The target is a YciI family protein from an unclassified Sphingobium, possibly just one domain of it. The site is a helical surface carrying both greasy and charged side chains, flanked by an arginine on a strand and another in a loop. The binder is a nanobody, numbered sequentially along its chain rather than by an antibody convention.

Target sequence: MFIVSLHYIVDLPTVDSHMDAHVAWLKAGLADGWLLVAGRKVPRDGGILIARGVKADIEAKVATDPFVLNGVAEVTLTQFNPSFVADGLEFLKT

Starting nanobody: EVQLVESGGGLVQAGGSLRLSCVASGIIIDDDVLAWYRQPPGNERDWVATIENEGTSYADSVKGRFTVSRDNAKNTLYLQMNSLEPEDTATYYCWDYDYDIWGQGTLVTVSS

In silico complex, binder last:
């Protein structure tokens, strides 16, 4: 599994001008099944995605984010194994 | 049930002013990132303004003319629109980013 950390590298007006396209991209990723969770950071300096798949595929998916394509955010990708999961989340271990 | 409801739209002459309201129910918006969007007739939805605890931001096309604010006691988001132009004609929507909830929209028509 992957933690995808987005860090904003432009001002918030520029971020907000791209937000609608970014949210459409998030919704497509959720519907496609590779994206599990997305949310804004607190304080608002970026976002966090939780993704599942093969590293090369996740890197390719993230590269299509409007925030990445338009230079809005930098990406840090952290891979981890979901060794411990809550009840109802056992599907994450497969 | 969680709802956002816009009001205050209408017909106004160019150079006029309107104040839009967005009343939230079923959630408390105090710490949320809130935004106004608009959809001109036959066009895509465009970002207008955002408010959060640390400040406000505006699209270049409305900067200096529009002011976003909120009243936490009334659980309400506002958009004060001054010096309206025919290009401001659109359906205006409020959005709560933290809940991904949209209002139904309120129509603003600016006549020349």
């Amino acid at each position: 599994m992957f933690i995808v950390s987005l860090h904003y590298i432009v001002d918030l007006p520029t971020v907000d001008s791209h937000m609608d396209a970014h949210v459409a991209w998030l919704k497509a990723g959720l519907a496609d099944g590779w994206l599990l969770v997305a949310g804004r950071k607190v304080p608002r300096d970026g976002g966090i995605l939780i993704a599942r798949g093969v590293k090369a595929d996740i890197e390719a998916k993230v590269a299509t984010d409007p925030f990445v394509l338009n230079g809005v955010a930098e990406v840090t990708l952290t891979q981890f194994n979901p060794s411990f999961v809550a009840d109802g989340l056992e599907f994450l271990k497969t | 049930e969680v709802q956002l409801v816009e009001s205050g739209g209408g017909l106004v002459q160019a150079g006029g002013s309107l104040r839009l309201s967005c009343v939230a129910s079923g959630i408390i918006i105090d710490d949320d990132v809130l935004a106004w969007y608009r959809q001109p007739p036959g066009n895509e939805r465009d970002w207008v303004a955002t408010i959060e605890n640390e400040g406000t931001s505006y699209a270049d096309s409305v900067k200096g003319r529009f002011t976003v604010s909120r009243d936490n006691a009334k659980n309400t988001l506002y958009l004060q629109m001054n010096s309206l132009e025919p290009e401001d004609t659109a359906t205006y929507y409020c959005w709560d980013y933290d809940y991904d909830i949209w209002g139904q929209g309120t129509l603003v028509t600016v006549s020349s």

Every structure and every effect on binding here comes from computation, not experiment. Each mutant is built on and compared with the reference, the best design so far.

In CDR3, the binder's Asp98 lies against the target's Arg40 and forms a salt bridge with it. Is binding impaired by D98T? Yes, the prediction is that it is. The mutant has no reliable docked position, probably because neutral threonine cannot supply the charge that pairs with the arginine.

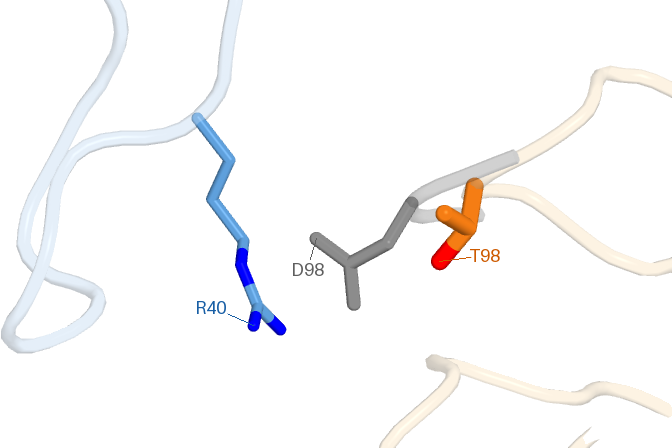
D98T beside the target's Arg40, with the old side chain gray, the new one orange and target residues blue. Here and below, any dashes link polar atoms that lie close in one sampled model; the text follows the consensus of the predictions, so the two can differ.

The neighboring Tyr97 rests on the target's Met19 and Arg40. How would Y97D change engagement with the target? It weakens predicted engagement, and the complex becomes uncertain. An acid near an arginine might seem attractive, but aspartate is short and probably a poor cover for methionine.

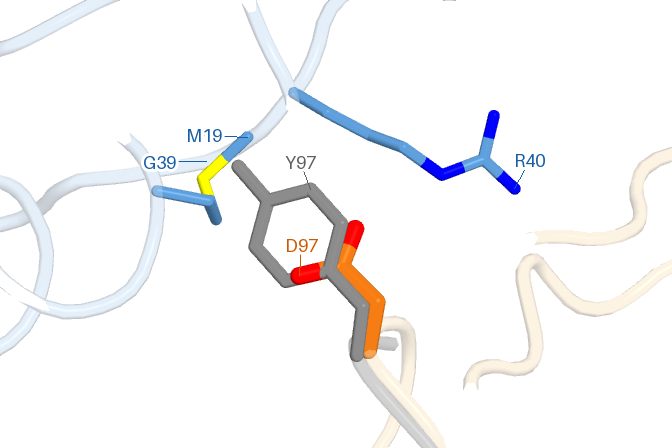
Y97D overlaid on the reference pose, with the target's Met19, Gly39 and Arg40.

Thr50, in CDR2, touches the target's Asp16 and hydrogen-bonds to it. Does T50P make the nanobody a weaker binder? Yes, it is predicted to be weaker, with no well-defined binding mode. Proline has no hydrogen to donate and may also distort the local backbone.

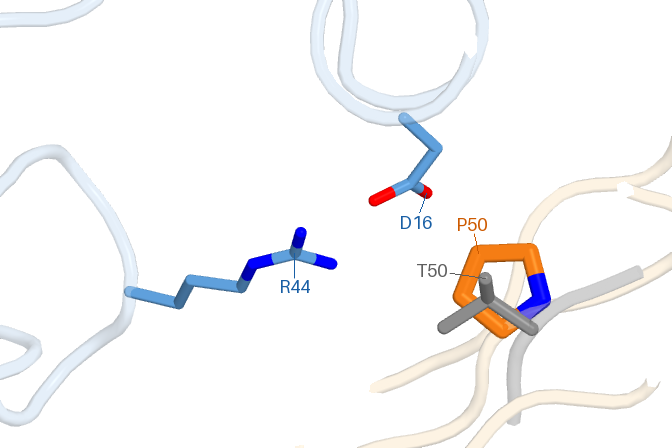
T50P with the target's Asp16 and Arg44.

Y97L removes the aromatic ring that lies on the target's Met19 and Arg40. Is this mutant a worse binder than the reference? No, it is expected to bind about the same. Leucine keeps the Met19 contact and loses Arg40, suggesting that covering the methionine is this position's main job. The reference keeps tyrosine.

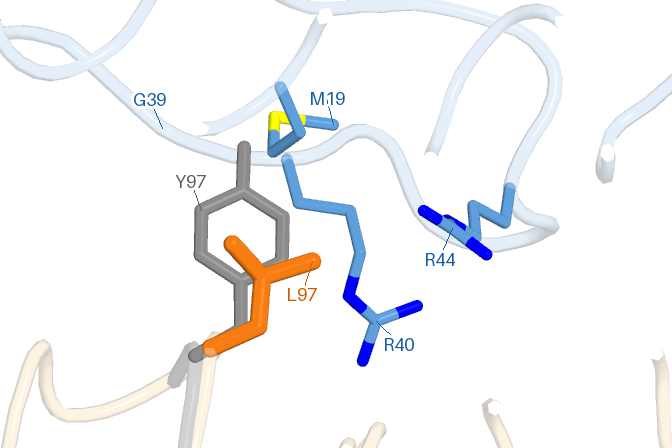
Y97L with the target's Met19, Arg40 and Arg44.

In CDR1, Val33 sits against the target's Arg40 and Arg44. Is V33K affinity-enhancing, affinity-reducing or neutral? It is affinity-reducing in the model, which cannot place the binder with any certainty. A long, positive lysine is likely to be both crowded and repelled beside two arginines.

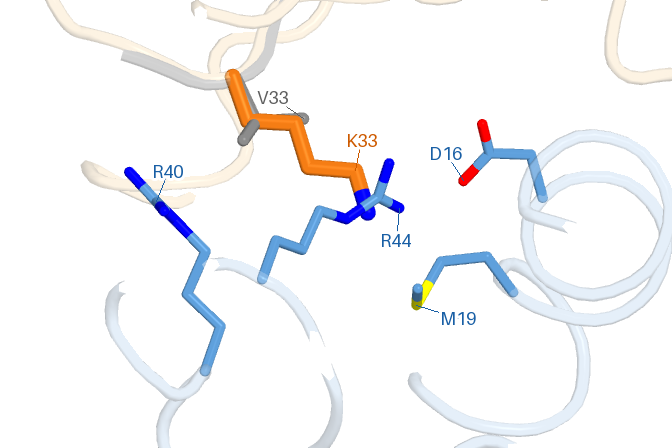
V33K overlaid on the reference pose, with the target's Asp16, Met19, Arg40 and Arg44.

Thr50 hydrogen-bonds to the target's Asp16, while Trp95 in CDR3 covers its Met19 and Val23. What does T50A/W95F do to binding? It impairs predicted binding, and no convincing complex emerges. Losing the hydroxyl or shrinking the ring could each be responsible, and this mutant cannot separate them.

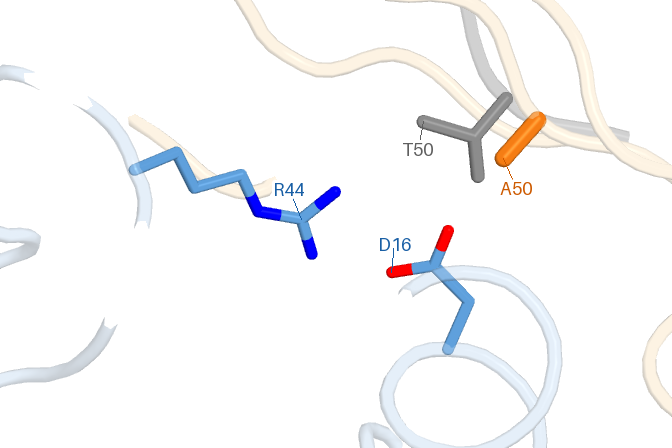
The T50A replacement with the target's Asp16 and Arg44.

Tyr99, in CDR3, has no lasting contact with the target. Is binding impaired by Y99N? Not at all; predicted binding is enhanced, and this mutant becomes the reference. Asn99 makes no consistent contact either, though Trp95 now also touches the target's Asp20. The benefit may come indirectly, through the shape of the loop.

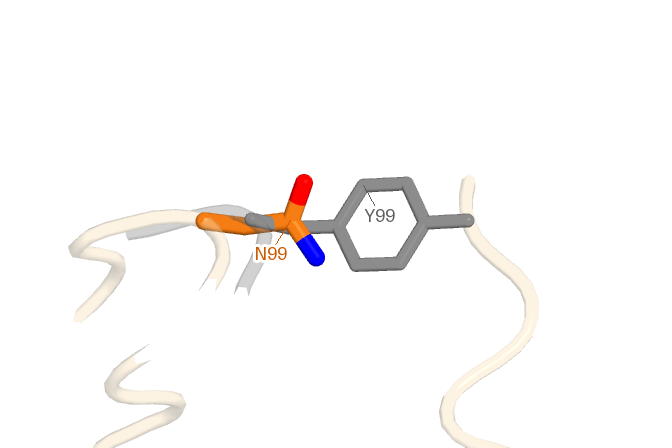
Y99N, with no target residue close enough to draw.

In this reference, Thr50 still touches and hydrogen-bonds to the target's Asp16. How would T50N change engagement? Modelled engagement weakens. Yet asparagine keeps both interactions, while the binder's Tyr37 gains contact with Asp20 and its Ser57 a hydrogen bond to Asp16. These contacts do not explain the loss, but they show that a hydrogen bond alone does not make a substitute for threonine.

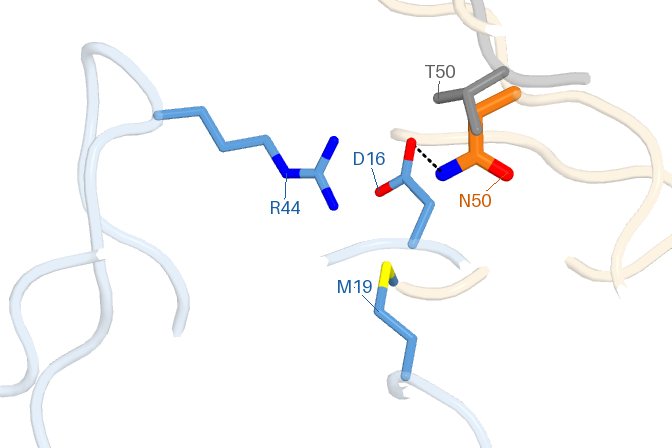
T50N with the target's Asp16, Met19 and Arg44.

Tyr97 now hydrogen-bonds to the target's Asp16 and lies against Asp16, Met19 and Arg44. Does Y97T make a weaker binder? Yes, by prediction. Threonine holds no consistent contact with the target, and gains by Tyr37 on Asp20 and Ser57 on Asp16 do not compensate. Like aspartate, it seems too short and polar to cover Met19.

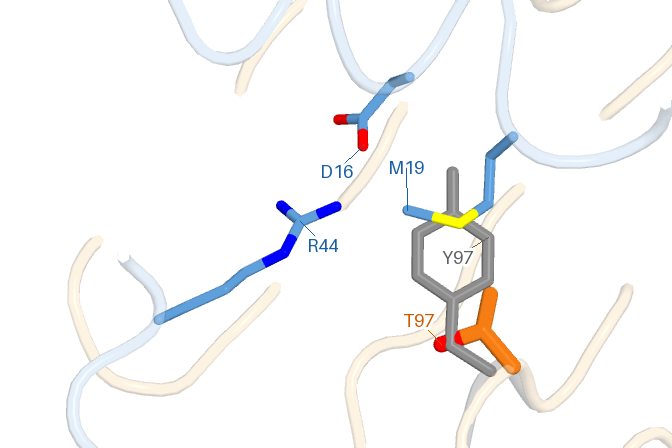
Y97T with the target's Asp16, Met19 and Arg44.

V33W/Y97R replaces both the valine against the target's Arg40 and Arg44 and the tyrosine against its Asp16, Met19 and Arg44. Is this a worse binder than the reference? Yes, it is predicted to be far worse, without a credible docking arrangement. Tryptophan may overfill its space and arginine adds positive charge near the target's own, but neither can be blamed individually.

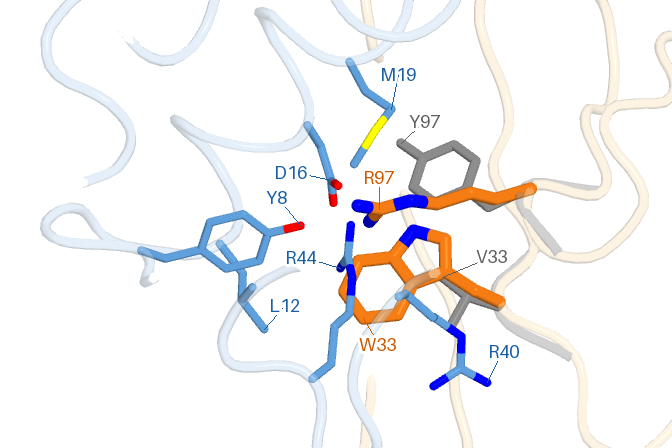
V33W/Y97R overlaid on the reference pose, with target residues including Asp16, Met19, Arg40 and Arg44.

Two binder aspartates hold the target's Arg40: Asp31 in CDR1 through a backbone hydrogen bond, and Asp98 through a salt bridge. Does D31H/D98P enhance affinity, reduce it or leave it alone? Computed affinity falls sharply, and the binder's placement becomes unreliable. Losing the Asp98 charge fits the D98T result, although histidine or proline's rigidity could add to the damage.

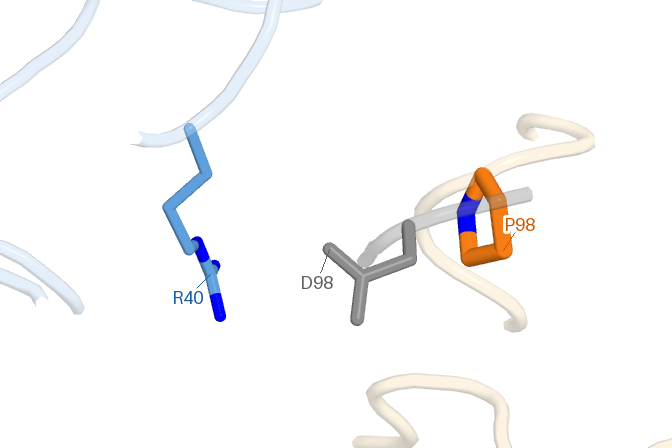
The D98P replacement beside the target's Arg40.

Val33 touches both target arginines, and Glu52 in CDR2 forms a salt bridge with Arg44. What does V33A/E52D do to binding? It improves predicted binding, and both replacements enter the reference. Ala33 touches only Arg40, and Asp52 keeps the bridge to Arg44.

Elsewhere, the binder's Tyr37, Glu54 and Ser57 gain contacts with the target's Asp20, Pro43 and Leu12, respectively, while its Arg45 loses a salt bridge to Asp20. Two shorter side chains may let CDR2 settle closer, though the credit belongs to the pair.

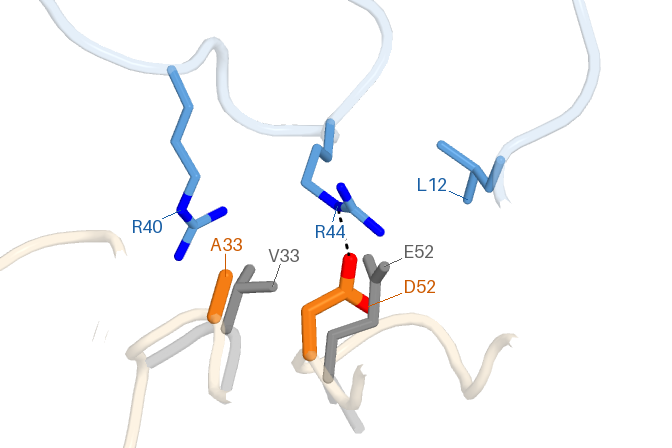
V33A/E52D with the target's Leu12, Arg40 and Arg44.

Tyr58, in CDR2, only grazes the target's Pro13. Is binding impaired by Y58M? No, it is enhanced in the model, and Met58 is carried forward in the new reference. Methionine makes the same marginal contact, so the contacts leave this gain unexplained.

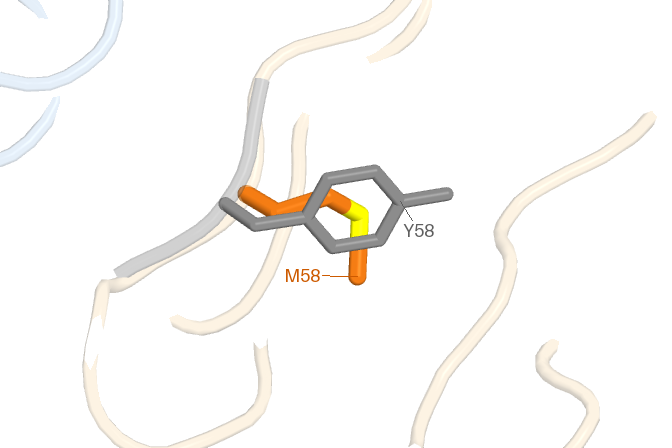
Y58M, with no target residue near enough to be shown.

Tyr97 is once again resting on the target's Met19 and Arg40. How would Y97W change engagement? It leaves predicted engagement about the same, so tyrosine stays. Tryptophan keeps both contacts and also reaches Arg44. As with leucine, a sizable hydrophobic side chain on Met19 appears to suffice, and extra reach brings no clear benefit.

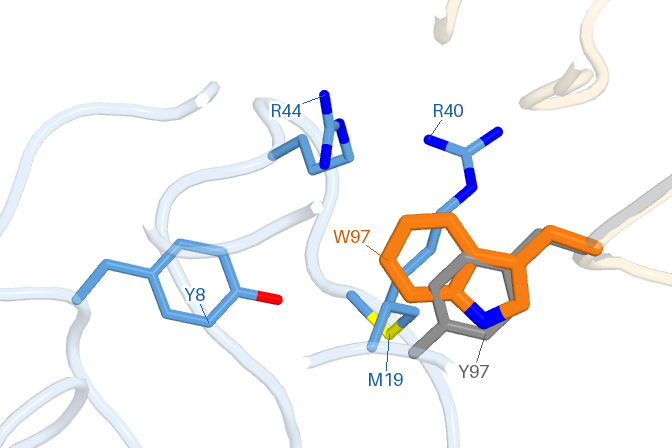
Y97W with the target's Tyr8, Met19, Arg40 and Arg44.

Ser57, in CDR2, touches the target's Leu12 and hydrogen-bonds to its Asp16. Does S57R make a weaker binder? Yes, the predicted binding is much weaker. Arginine contacts Leu12, Pro13 and Asp16 and even forms a salt bridge with Asp16, but it brings positive charge close to the target's Arg40 and Arg44.

The surroundings rearrange too. The binder's Asp31 and Ala33 lose Arg40, Asp52 gains a salt bridge to it, Glu54 shifts from Pro43 to Arg44, and Asp100 comes to lie against Lys27. Repulsion and displacement probably outweigh the new interactions.

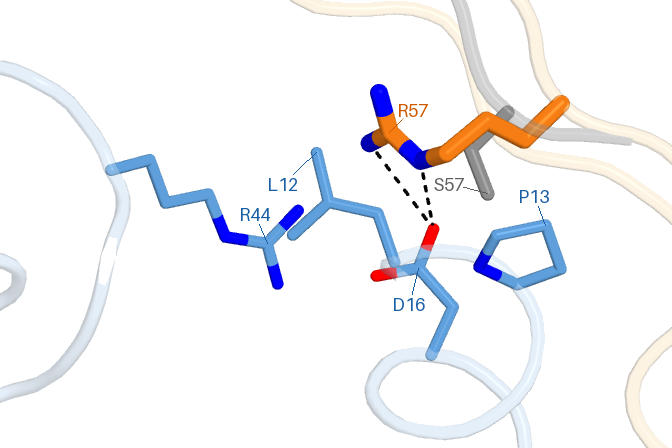
S57R with the target's Leu12, Pro13, Asp16 and Arg44.

Asp100, in CDR3, forms a salt bridge with the target's Lys27. Does D100E bind worse than the reference? Yes, far worse by prediction, and the model finds no dependable way to dock it. The charge is unchanged, so the extra methylene may upset the geometry of the bridge or the loop.

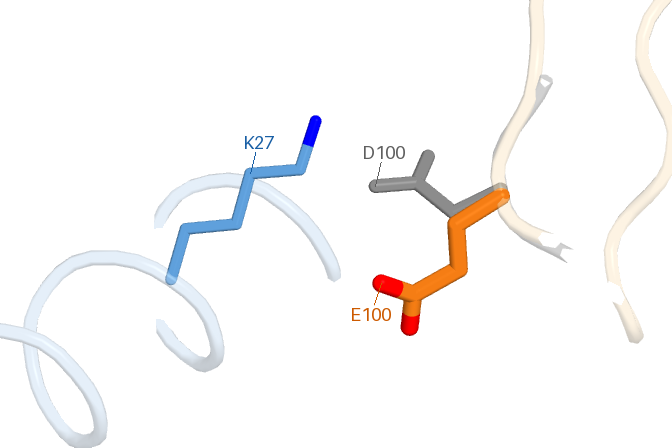
D100E overlaid on the reference pose, with the target's Lys27.

The best design overall is V33A/E52D/Y58M/Y99N. It is predicted to bind far better than the starting nanobody, with moderate confidence in the modelled interface.

Final nanobody: EVQLVESGGGLVQAGGSLRLSCVASGIIIDDDALAWYRQPPGNERDWVATIDNEGTSMADSVKGRFTVSRDNAKNTLYLQMNSLEPEDTATYYCWDYDNDIWGQGTLVTVSS

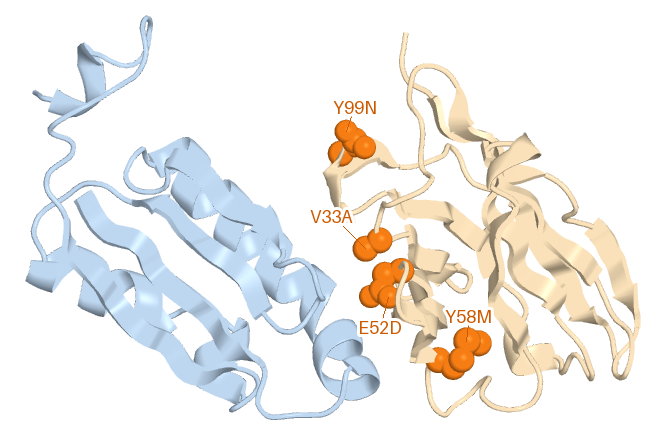
The final complex, with the target pale blue, the binder pale orange and the side chains that differ from the start as orange spheres.

The predictions favor a binder that answers the target's basic residues with well-placed acids: Asp98 for Arg40, Asp52 for Arg44 and Asp100 for Lys27, with a backbone hydrogen bond from Asp31 also holding Arg40. The target's Met19 wants hydrophobic cover, supplied by Trp95, which also reaches Val23, and by tyrosine, leucine or tryptophan at 97. Its Asp16 is suited by the small hydroxyl side chains of Thr50 and Ser57. In the final model, the framework completes the surface, with Trp47 on Pro13, Asp16 and Ser17, and Tyr37 and Arg45 on Asp20.

The models also favor alanine at 33 together with aspartate at 52, and Met58 and Asn99 at positions with little or no direct contact. They argue against positive charge at 33 or 57 near the target's arginines, short polar residues at 97, removing the acid at 98, lengthening the one at 100, and trading Thr50 for proline or asparagine.